# Side-chain replacements in an antibody Fv designed against a DUF3717 protein

The target was the DUF3717 domain-containing protein of Paraburkholderia sediminicola: MDQQPALPEEPHVTIVDVENAINVWRNRSPSPVSDDEPLILCTQARTLADLYGRMIVDRRTSVPIANVTAAQKVALEQAKP

The starting Fv, numbered sequentially along each chain, was: VH: EVQLVESGGGLVQPGGSLRLSCAASGFTVSNYYIHWVRQAPGKGLEWVASIRTNGGVTSYADSVKGRFTISADTSKNTAYLQMNSLRAEDTAVYYCAREEKLVVLYWGQGTLVTVSS VL: DIQMTQSPSSLSASVGDRVTITCRASQSISILLAWYQQKPGKAPKLLIYSASTLESGVPSRFSGSRSGTDFTLTISSLQPEDFATYYCQQLLGKYATFGQGTKVEIK

Modelled complex:
Amino acid sequence: MDQQPALPEEPHVTIVDVENAINVWRNRSPSPVSDDEPLILCTQARTLADLYGRMIVDRRTSVPIANVTAAQKVALEQAKP
Amino acid sequence: EVQLVESGGGLVQPGGSLRLSCAASGFTVSNYYIHWVRQAPGKGLEWVASIRTNGGVTSYADSVKGRFTISADTSKNTAYLQMNSLRAEDTAVYYCAREEKLVVLYWGQGTLVTVSS
Amino acid sequence: DIQMTQSPSSLSASVGDRVTITCRASQSISILLAWYQQKPGKAPKLLIYSASTLESGVPSRFSGSRSGTDFTLTISSLQPEDFATYYCQQLLGKYATFGQGTKVEIK
Repeated sequence: MDQQPALPEEPHVTIVDVENAINVWRNRSPSPVSDDEPLILCTQARTLADLYGRMIVDRRTSVPIANVTAAQKVALEQAKP
Repeated sequence: EVQLVESGGGLVQPGGSLRLSCAASGFTVSNYYIHWVRQAPGKGLEWVASIRTNGGVTSYADSVKGRFTISADTSKNTAYLQMNSLRAEDTAVYYCAREEKLVVLYWGQGTLVTVSS
Repeated sequence: DIQMTQSPSSLSASVGDRVTITCRASQSISILLAWYQQKPGKAPKLLIYSASTLESGVPSRFSGSRSGTDFTLTISSLQPEDFATYYCQQLLGKYATFGQGTKVEIK
């Protein structure tokens, strides 16, 4: 194995990662937790939608993880299998 | 080329049943949300149901819950809408549509369902 | 559920007019809104996605914008083929939600 203690490039989040995570959270949002509450995007899907929308506007397929909020990072991690 | 072709529409009496098909080509249906959207004559668009087979997700509009079932057969690359206990207000053109980029639907040409005595 | 309130429900206009259609979301959907054109007897056709991005092959006289939860479709110079019904749509929630539609008619 290459021994090199290579410092990886700054970690990035891809638009595909964000899209997949949004779909995971959409799938987890049962209709509805309570019929009386407005059926919002769950908090996780909504915060990721803000990231996704900005990436589309900026025409970016990835962003450095430093540009991702703590809530967005948590939502991405919790969407992983 | 991506295509969606609906079929199975027709005339049916109230209380009857009908199964619509949405045959897809140019993509694998199980990898996408597939939606059914209907439009009553002279009216706007109304979302009916969606499925994504990868992930086992189905969702229904309140107006059709308990009466309609969306499904997919990956071996035939086809989605289905089983419509039971049909009512006059279910009369509409039914479109199937593929979701892409979370906000974009690409539509088939529609199939007419008429529920009339 | 996210409500999409579209206005006006109809308008009459002449070829060459500037036409503006508005859609308001009941809660934030970021920029994730699409506009569709539908002609009688046809399926809806995508015009704009992500609030302001033109779909391939759509004439540049169509444009979209957002201010908060208010979204606008503008046709800068109406052409004869633009007489149609227009719908806004969000899909970010669990369900698709459409505006009520705006019919653009020839004056």

All structures and outcomes below were predicted by computation, and none was measured in a laboratory.

1. The first mutant carried Y to S at heavy-chain position 33, where the CDR-H1 tyrosine had rested against target R26 and hydrogen-bonded to N27. Predicted affinity was about unchanged, and the starting design was kept. Serine made no lasting contact, and a few contacts elsewhere lapsed, so the tyrosine's interactions appeared dispensable in this setting.

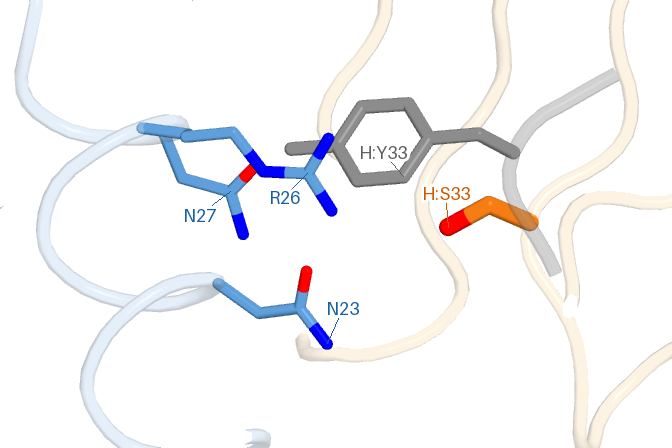
Y to S at heavy-chain position 33 beside target N23, R26 and N27, with the old side chain gray, the new one orange and target residues blue. The close-ups each come from a single predicted structure, whose polar contacts are dashed; a bond that most other predictions lack is treated as absent in the text.

2. This mutant combined heavy-chain L to Y at position 102 and V to L at 104 with light-chain S to F at 52 and K to R at 94. Heavy-chain L102, in CDR-H3, had packed against target E19, I22, R26 and Y52, and light-chain K94 had hydrogen-bonded to the target's S29 backbone; the others had no stable contact. The mutant was predicted to bind better and became the best design so far, with all four replacements retained. Y102 preserved the packing and added hydrogen bonds to target N23 and the E19 backbone. Light-chain R94 kept the S29 bond, and light-chain S30 gained one to target D50. A ring tipped with a hydroxyl plausibly suited the partly polar site around Y102, although its contribution was not isolated.

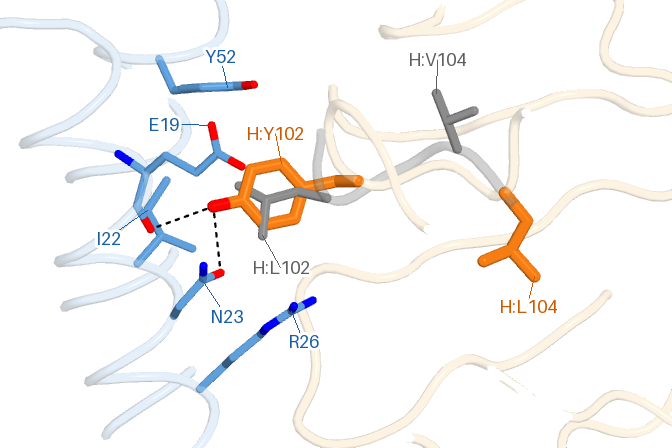
Heavy-chain L to Y at position 102 and V to L at 104, with target E19, I22, N23, R26 and Y52.

3. Heavy-chain Y to G at position 33 accompanied light-chain S to D at 30, I to D at 31 and Y to A at 49. The old residues had contacted, respectively, target N27, A49 and D50, G53, and I56. The mutant scored far below the best design so far, and no reliable binding pose emerged. Placing carboxylates near target D50 while removing nonpolar packing may have been responsible.

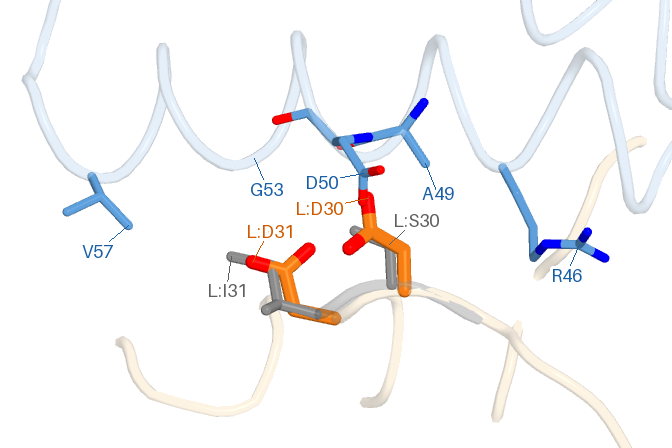
Light-chain S to D at position 30 and I to D at 31, overlaid on the earlier pose, with target R46, A49, D50, G53 and V57.

4. The replacements were heavy-chain V to A at position 57, K to L at 101 and Y to L at 102, plus light-chain T to K at 53. Heavy-chain V57 had lain against target N27, K101 had grazed Y52, and Y102 had bonded to E19 and N23; light-chain T53 had no regular partner. Predicted affinity was much lower, and the complex could not be placed with confidence. Since the starting design had accommodated L102, the other replacements probably contributed.

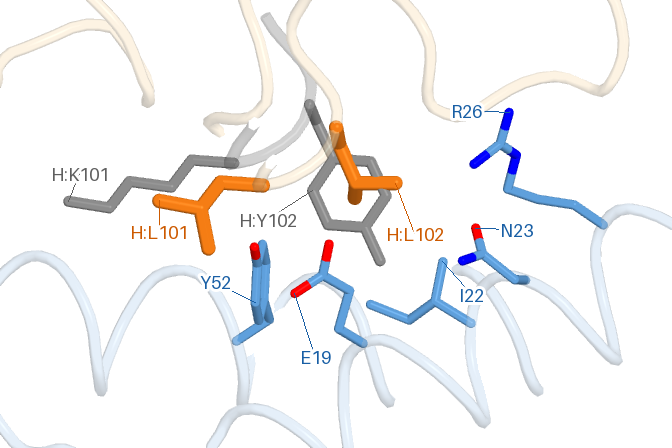
Heavy-chain Y to L at position 102 and K to L at 101, with target E19, I22, N23, R26 and Y52.

5. Heavy-chain Y to L at position 102 was next joined by heavy-chain V to S at 57 and light-chain R to A at 94. These removed the tyrosine bonded to target E19 and N23, the valine against N27 and the arginine bonded to S29. The mutant came out behind in the prediction. Leucine still packed against target I22, R26 and Y52, but without hydrogen bonds, while the serine and alanine only brushed the target. A new bond from light-chain Q27 to target R46 apparently did not compensate.

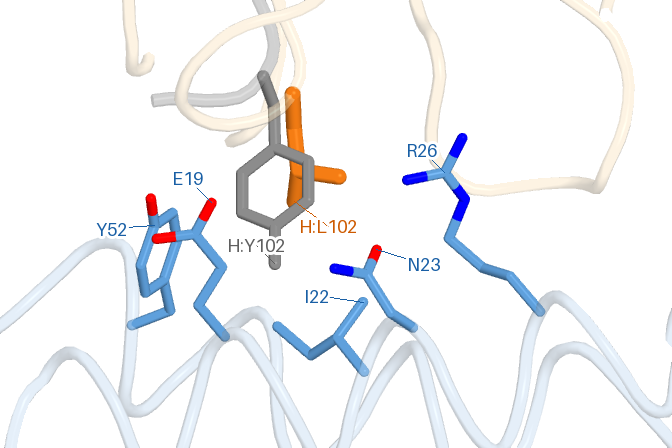
Y to L at heavy-chain position 102, with target E19, I22, N23, R26 and Y52.

6. The sole replacement was L to F at light-chain position 32, in CDR-L1, where leucine had nestled against target A49 and Y52. It was predicted to diminish binding sharply, leaving no dependable pose. Both side chains are hydrophobic, so the larger, rigid ring probably did not fit against this helix.

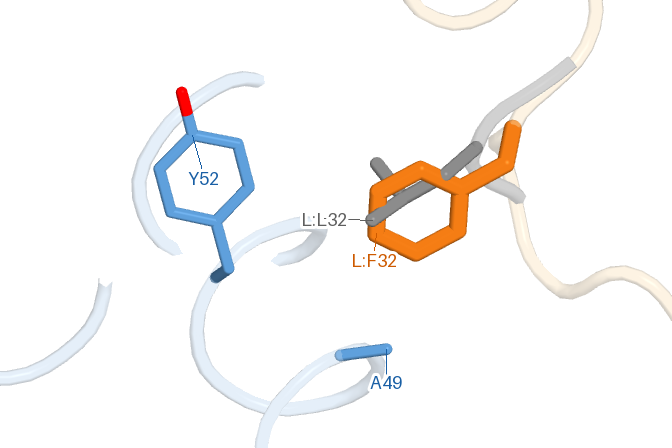
L to F at light-chain position 32, with target A49 and Y52.

7. Heavy-chain V to N at position 57 was combined with light-chain Q to F at 27 and I to Y at 31. The valine had packed against target N27, the glutamine had lightly touched L39 and R46, and the isoleucine had covered G53. This mutant was predicted to bind worse. Light-chain F27 lay against target R46, and Y31 retained G53 while hydrogen-bonding to R54. Heavy-chain N57 scarcely reached target N27, although the heavy-chain G55 backbone now bonded to it. Weaker packing at 57, also seen with serine, was one possible cause.

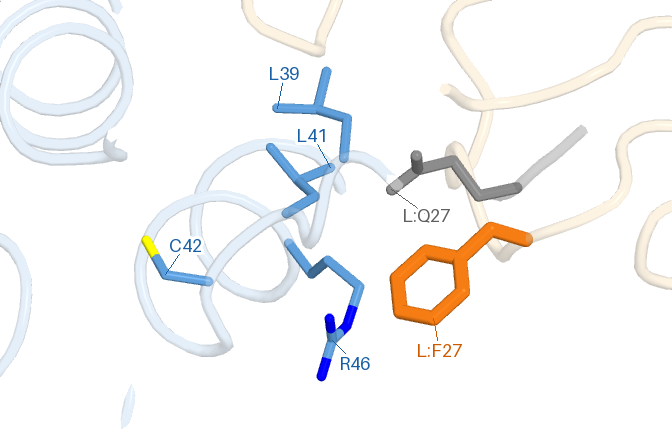
Q to F at light-chain position 27, with target L39, L41, C42 and R46.

8. E to W at heavy-chain position 99 replaced the CDR-H3 glutamate that formed a salt bridge with target R26. The mutant scored far below the best design so far and yielded no trustworthy pose. Loss of the arginine's charge partner, the bulk of tryptophan, or both could account for this.

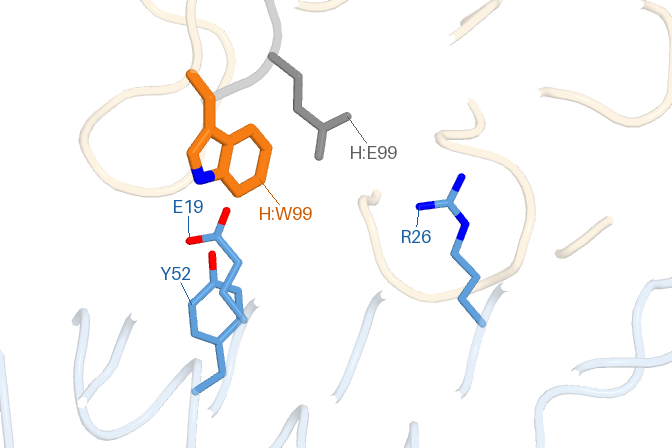
E to W at heavy-chain position 99, with target E19, R26 and Y52.

9. G to A at light-chain position 93 altered a CDR-L3 residue that had only skimmed target R26 and L41. The replacement was predicted to boost binding and was carried forward. Alanine touched those residues just as lightly, but neighbouring light-chain R94 gained a hydrogen bond to the target's N27 backbone. Because alanine restricts backbone motion more than glycine, it may have steadied the loop in a favourable shape.

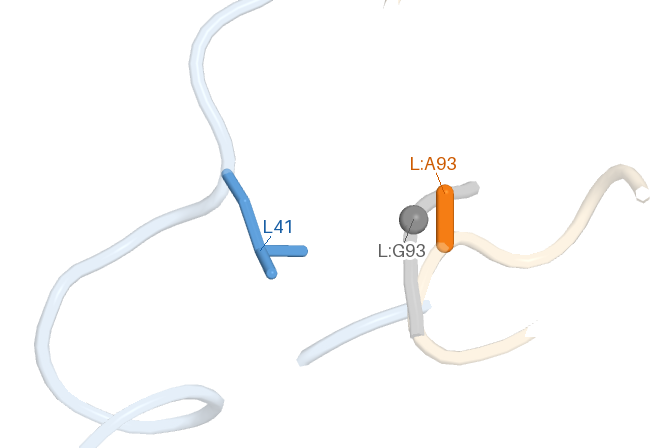
G to A at light-chain position 93, with target L41.

10. This mutant had light-chain S to G at position 30, L to S at 32, L to Y at 92 and R to I at 94. S30 had hydrogen-bonded to target A49 and D50, the leucines had packed around A49, Y52 and L41, and R94 had engaged R26 and N27. It came out far behind in the prediction, with its position on the target unresolved. Hydrogen bonds and close nonpolar fit were probably disrupted together, so no single cause could be assigned.

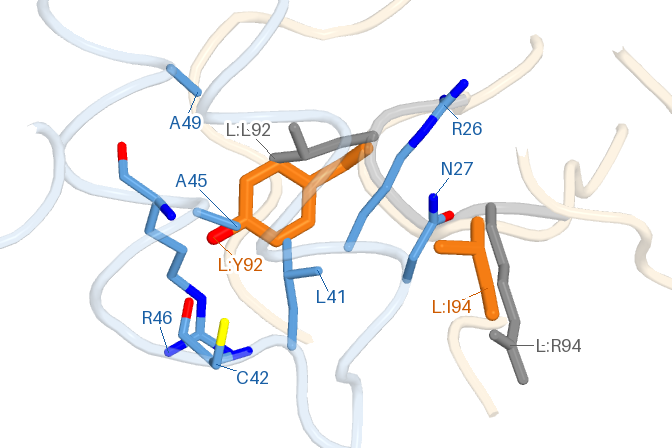
Light-chain L to Y at position 92 and R to I at 94, overlaid on the earlier pose, with target R26, N27, L41, A45, R46 and A49.

11. Heavy-chain Y to H at position 33 was tested with light-chain L to I at 32 and S to K at 50. The tyrosine had bonded to target N27, the leucine had met A49 and Y52, and the serine had adjoined I56. Predicted affinity was far lower, and no convincing pose was found. As heavy-chain position 33 had earlier tolerated serine, suspicion fell more on isoleucine's different branching or on the long, charged lysine beside target I56.

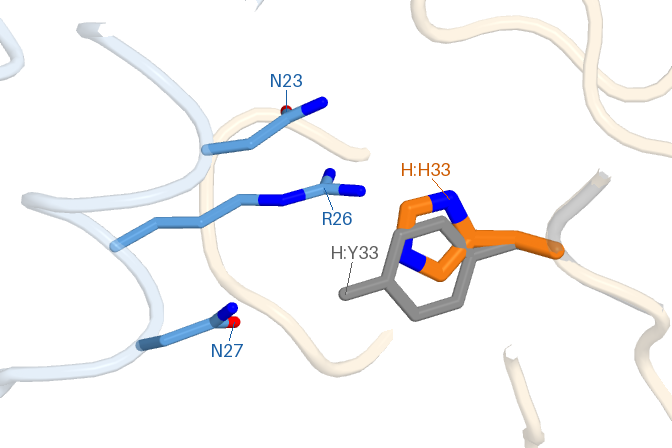
Y to H at heavy-chain position 33, overlaid on the earlier pose, with target N23, R26 and N27.

12. K to N at heavy-chain position 101 changed a lysine that had made only glancing contact with target E19 and Y52. The mutant was predicted to bind much worse. Asparagine formed a hydrogen bond to target Y52, while light-chain Q27 lost its bond to the L41 backbone. These contacts hardly explained so large a drop; the lysine may have supplied a useful positive charge near target E19.

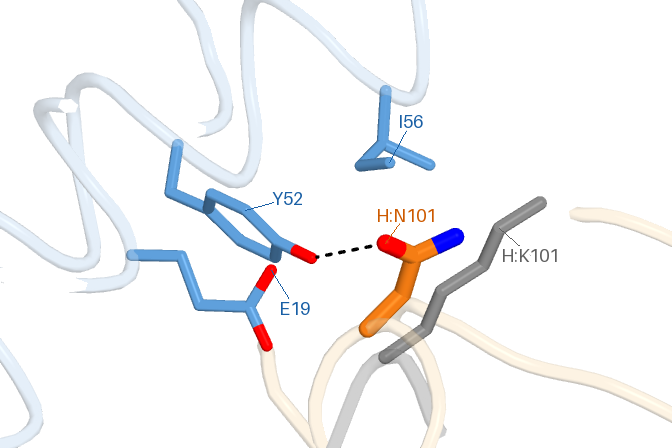
K to N at heavy-chain position 101, with target E19, Y52 and I56.

13. Heavy-chain G to S at position 55 and V to T at 103 were combined with light-chain Y to H at 95. Only the tyrosine had touched the target consistently, at loop residue L39. The mutant scored above the best design so far and succeeded it, with all three replacements kept. Histidine packed against target P32 as well as L39, although light-chain R94 ceased packing against R26. The smaller ring may have fitted the target loop better, but the heavy-chain replacements, still without steady contacts, could have helped indirectly.

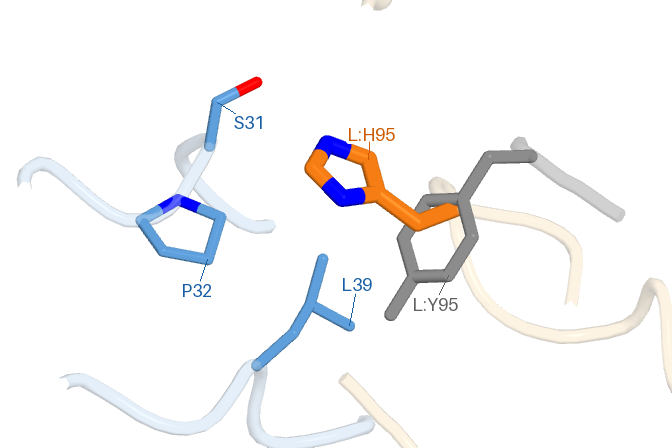
Y to H at light-chain position 95, with target S31, P32 and L39.

14. Heavy-chain Y to W at position 102 accompanied light-chain Q to W at 27, S to F at 30 and H to N at 95. The tyrosine had hydrogen-bonded to target E19 and N23, the glutamine to the L39 and L41 backbone, and the serine to A49 and D50; the histidine had lain against P32 and L39. Together the replacements were predicted to diminish binding greatly, and the pose became uncertain. Bulky rings at these hydrogen-bonding sites probably cost both fit and polar pairing.

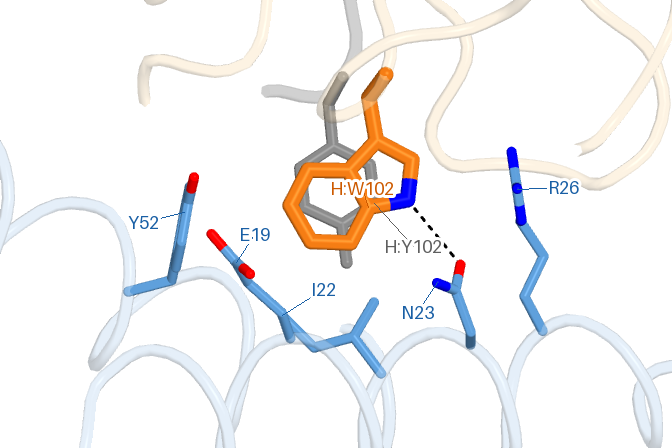
Y to W at heavy-chain position 102, with target E19, I22, N23, R26 and Y52.

15. Heavy-chain E to Y at position 99 and Y to R at 102 were joined by light-chain R to Y at 94. The glutamate had paired with target R26, the tyrosine had packed beside that arginine, and light-chain R94 had bonded to the target's N27 backbone. The mutant fell far behind in the prediction, without a credible pose. Removing the acid and adding a positive charge near target R26 plausibly turned attraction into repulsion.

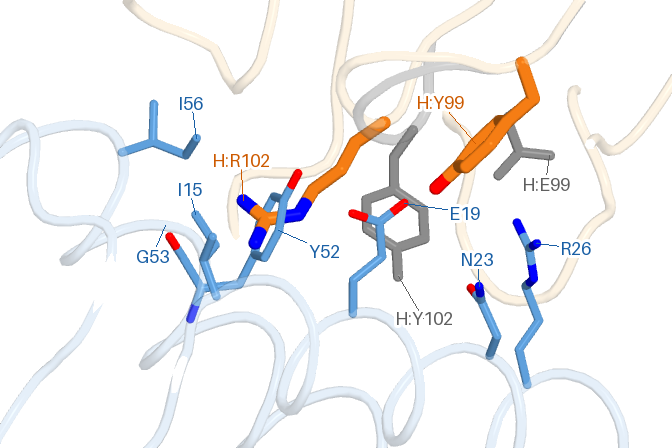
Heavy-chain Y to R at position 102 and E to Y at 99, overlaid on the earlier pose, with target E19, N23, R26 and Y52.

The best design overall was mutant 13, which accumulated the replacements of mutants 2, 9 and 13. It was predicted to bind far better than the starting design, with moderate confidence in the modelled interface.

Its sequence was: VH: EVQLVESGGGLVQPGGSLRLSCAASGFTVSNYYIHWVRQAPGKGLEWVASIRTNSGVTSYADSVKGRFTISADTSKNTAYLQMNSLRAEDTAVYYCAREEKYTLLYWGQGTLVTVSS VL: DIQMTQSPSSLSASVGDRVTITCRASQSISILLAWYQQKPGKAPKLLIYSAFTLESGVPSRFSGSRSGTDFTLTISSLQPEDFATYYCQQLLARHATFGQGTKVEIK

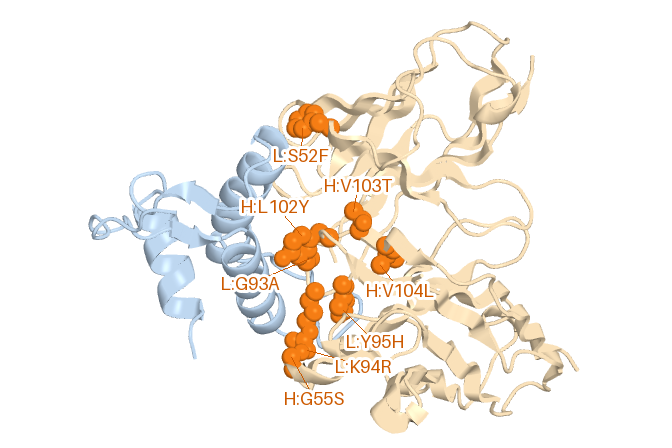
The whole final complex, with the target pale blue, the binder pale orange and side chains differing from the start as orange spheres.

Around target E19, N23 and R26, the predictions favoured a heavy chain with an acid at 99 to pair with R26, lysine at 101, and tyrosine at 102 to combine packing with hydrogen bonds. Against target A49, D50 and Y52, they favoured a light chain with leucine at 32 and 92 and a small hydrogen-bonding residue at 30. Light-chain A93, R94 and H95 suited the region of target N27, P32 and L39, as heavy-chain V57 did N27 and light-chain Q27 did the L39 and L41 backbone. The preferences for heavy-chain E99 and K101 and light-chain L32 and A93 rested on single replacements; the rest were inferred from combinations.

The predictions argued against extra bulk at light-chain 32, against displacing the charged heavy-chain residues at 99 and 101 and, less directly, against acids near target D50 or a positive charge at heavy-chain 102. New contacts did not by themselves mean higher predicted affinity.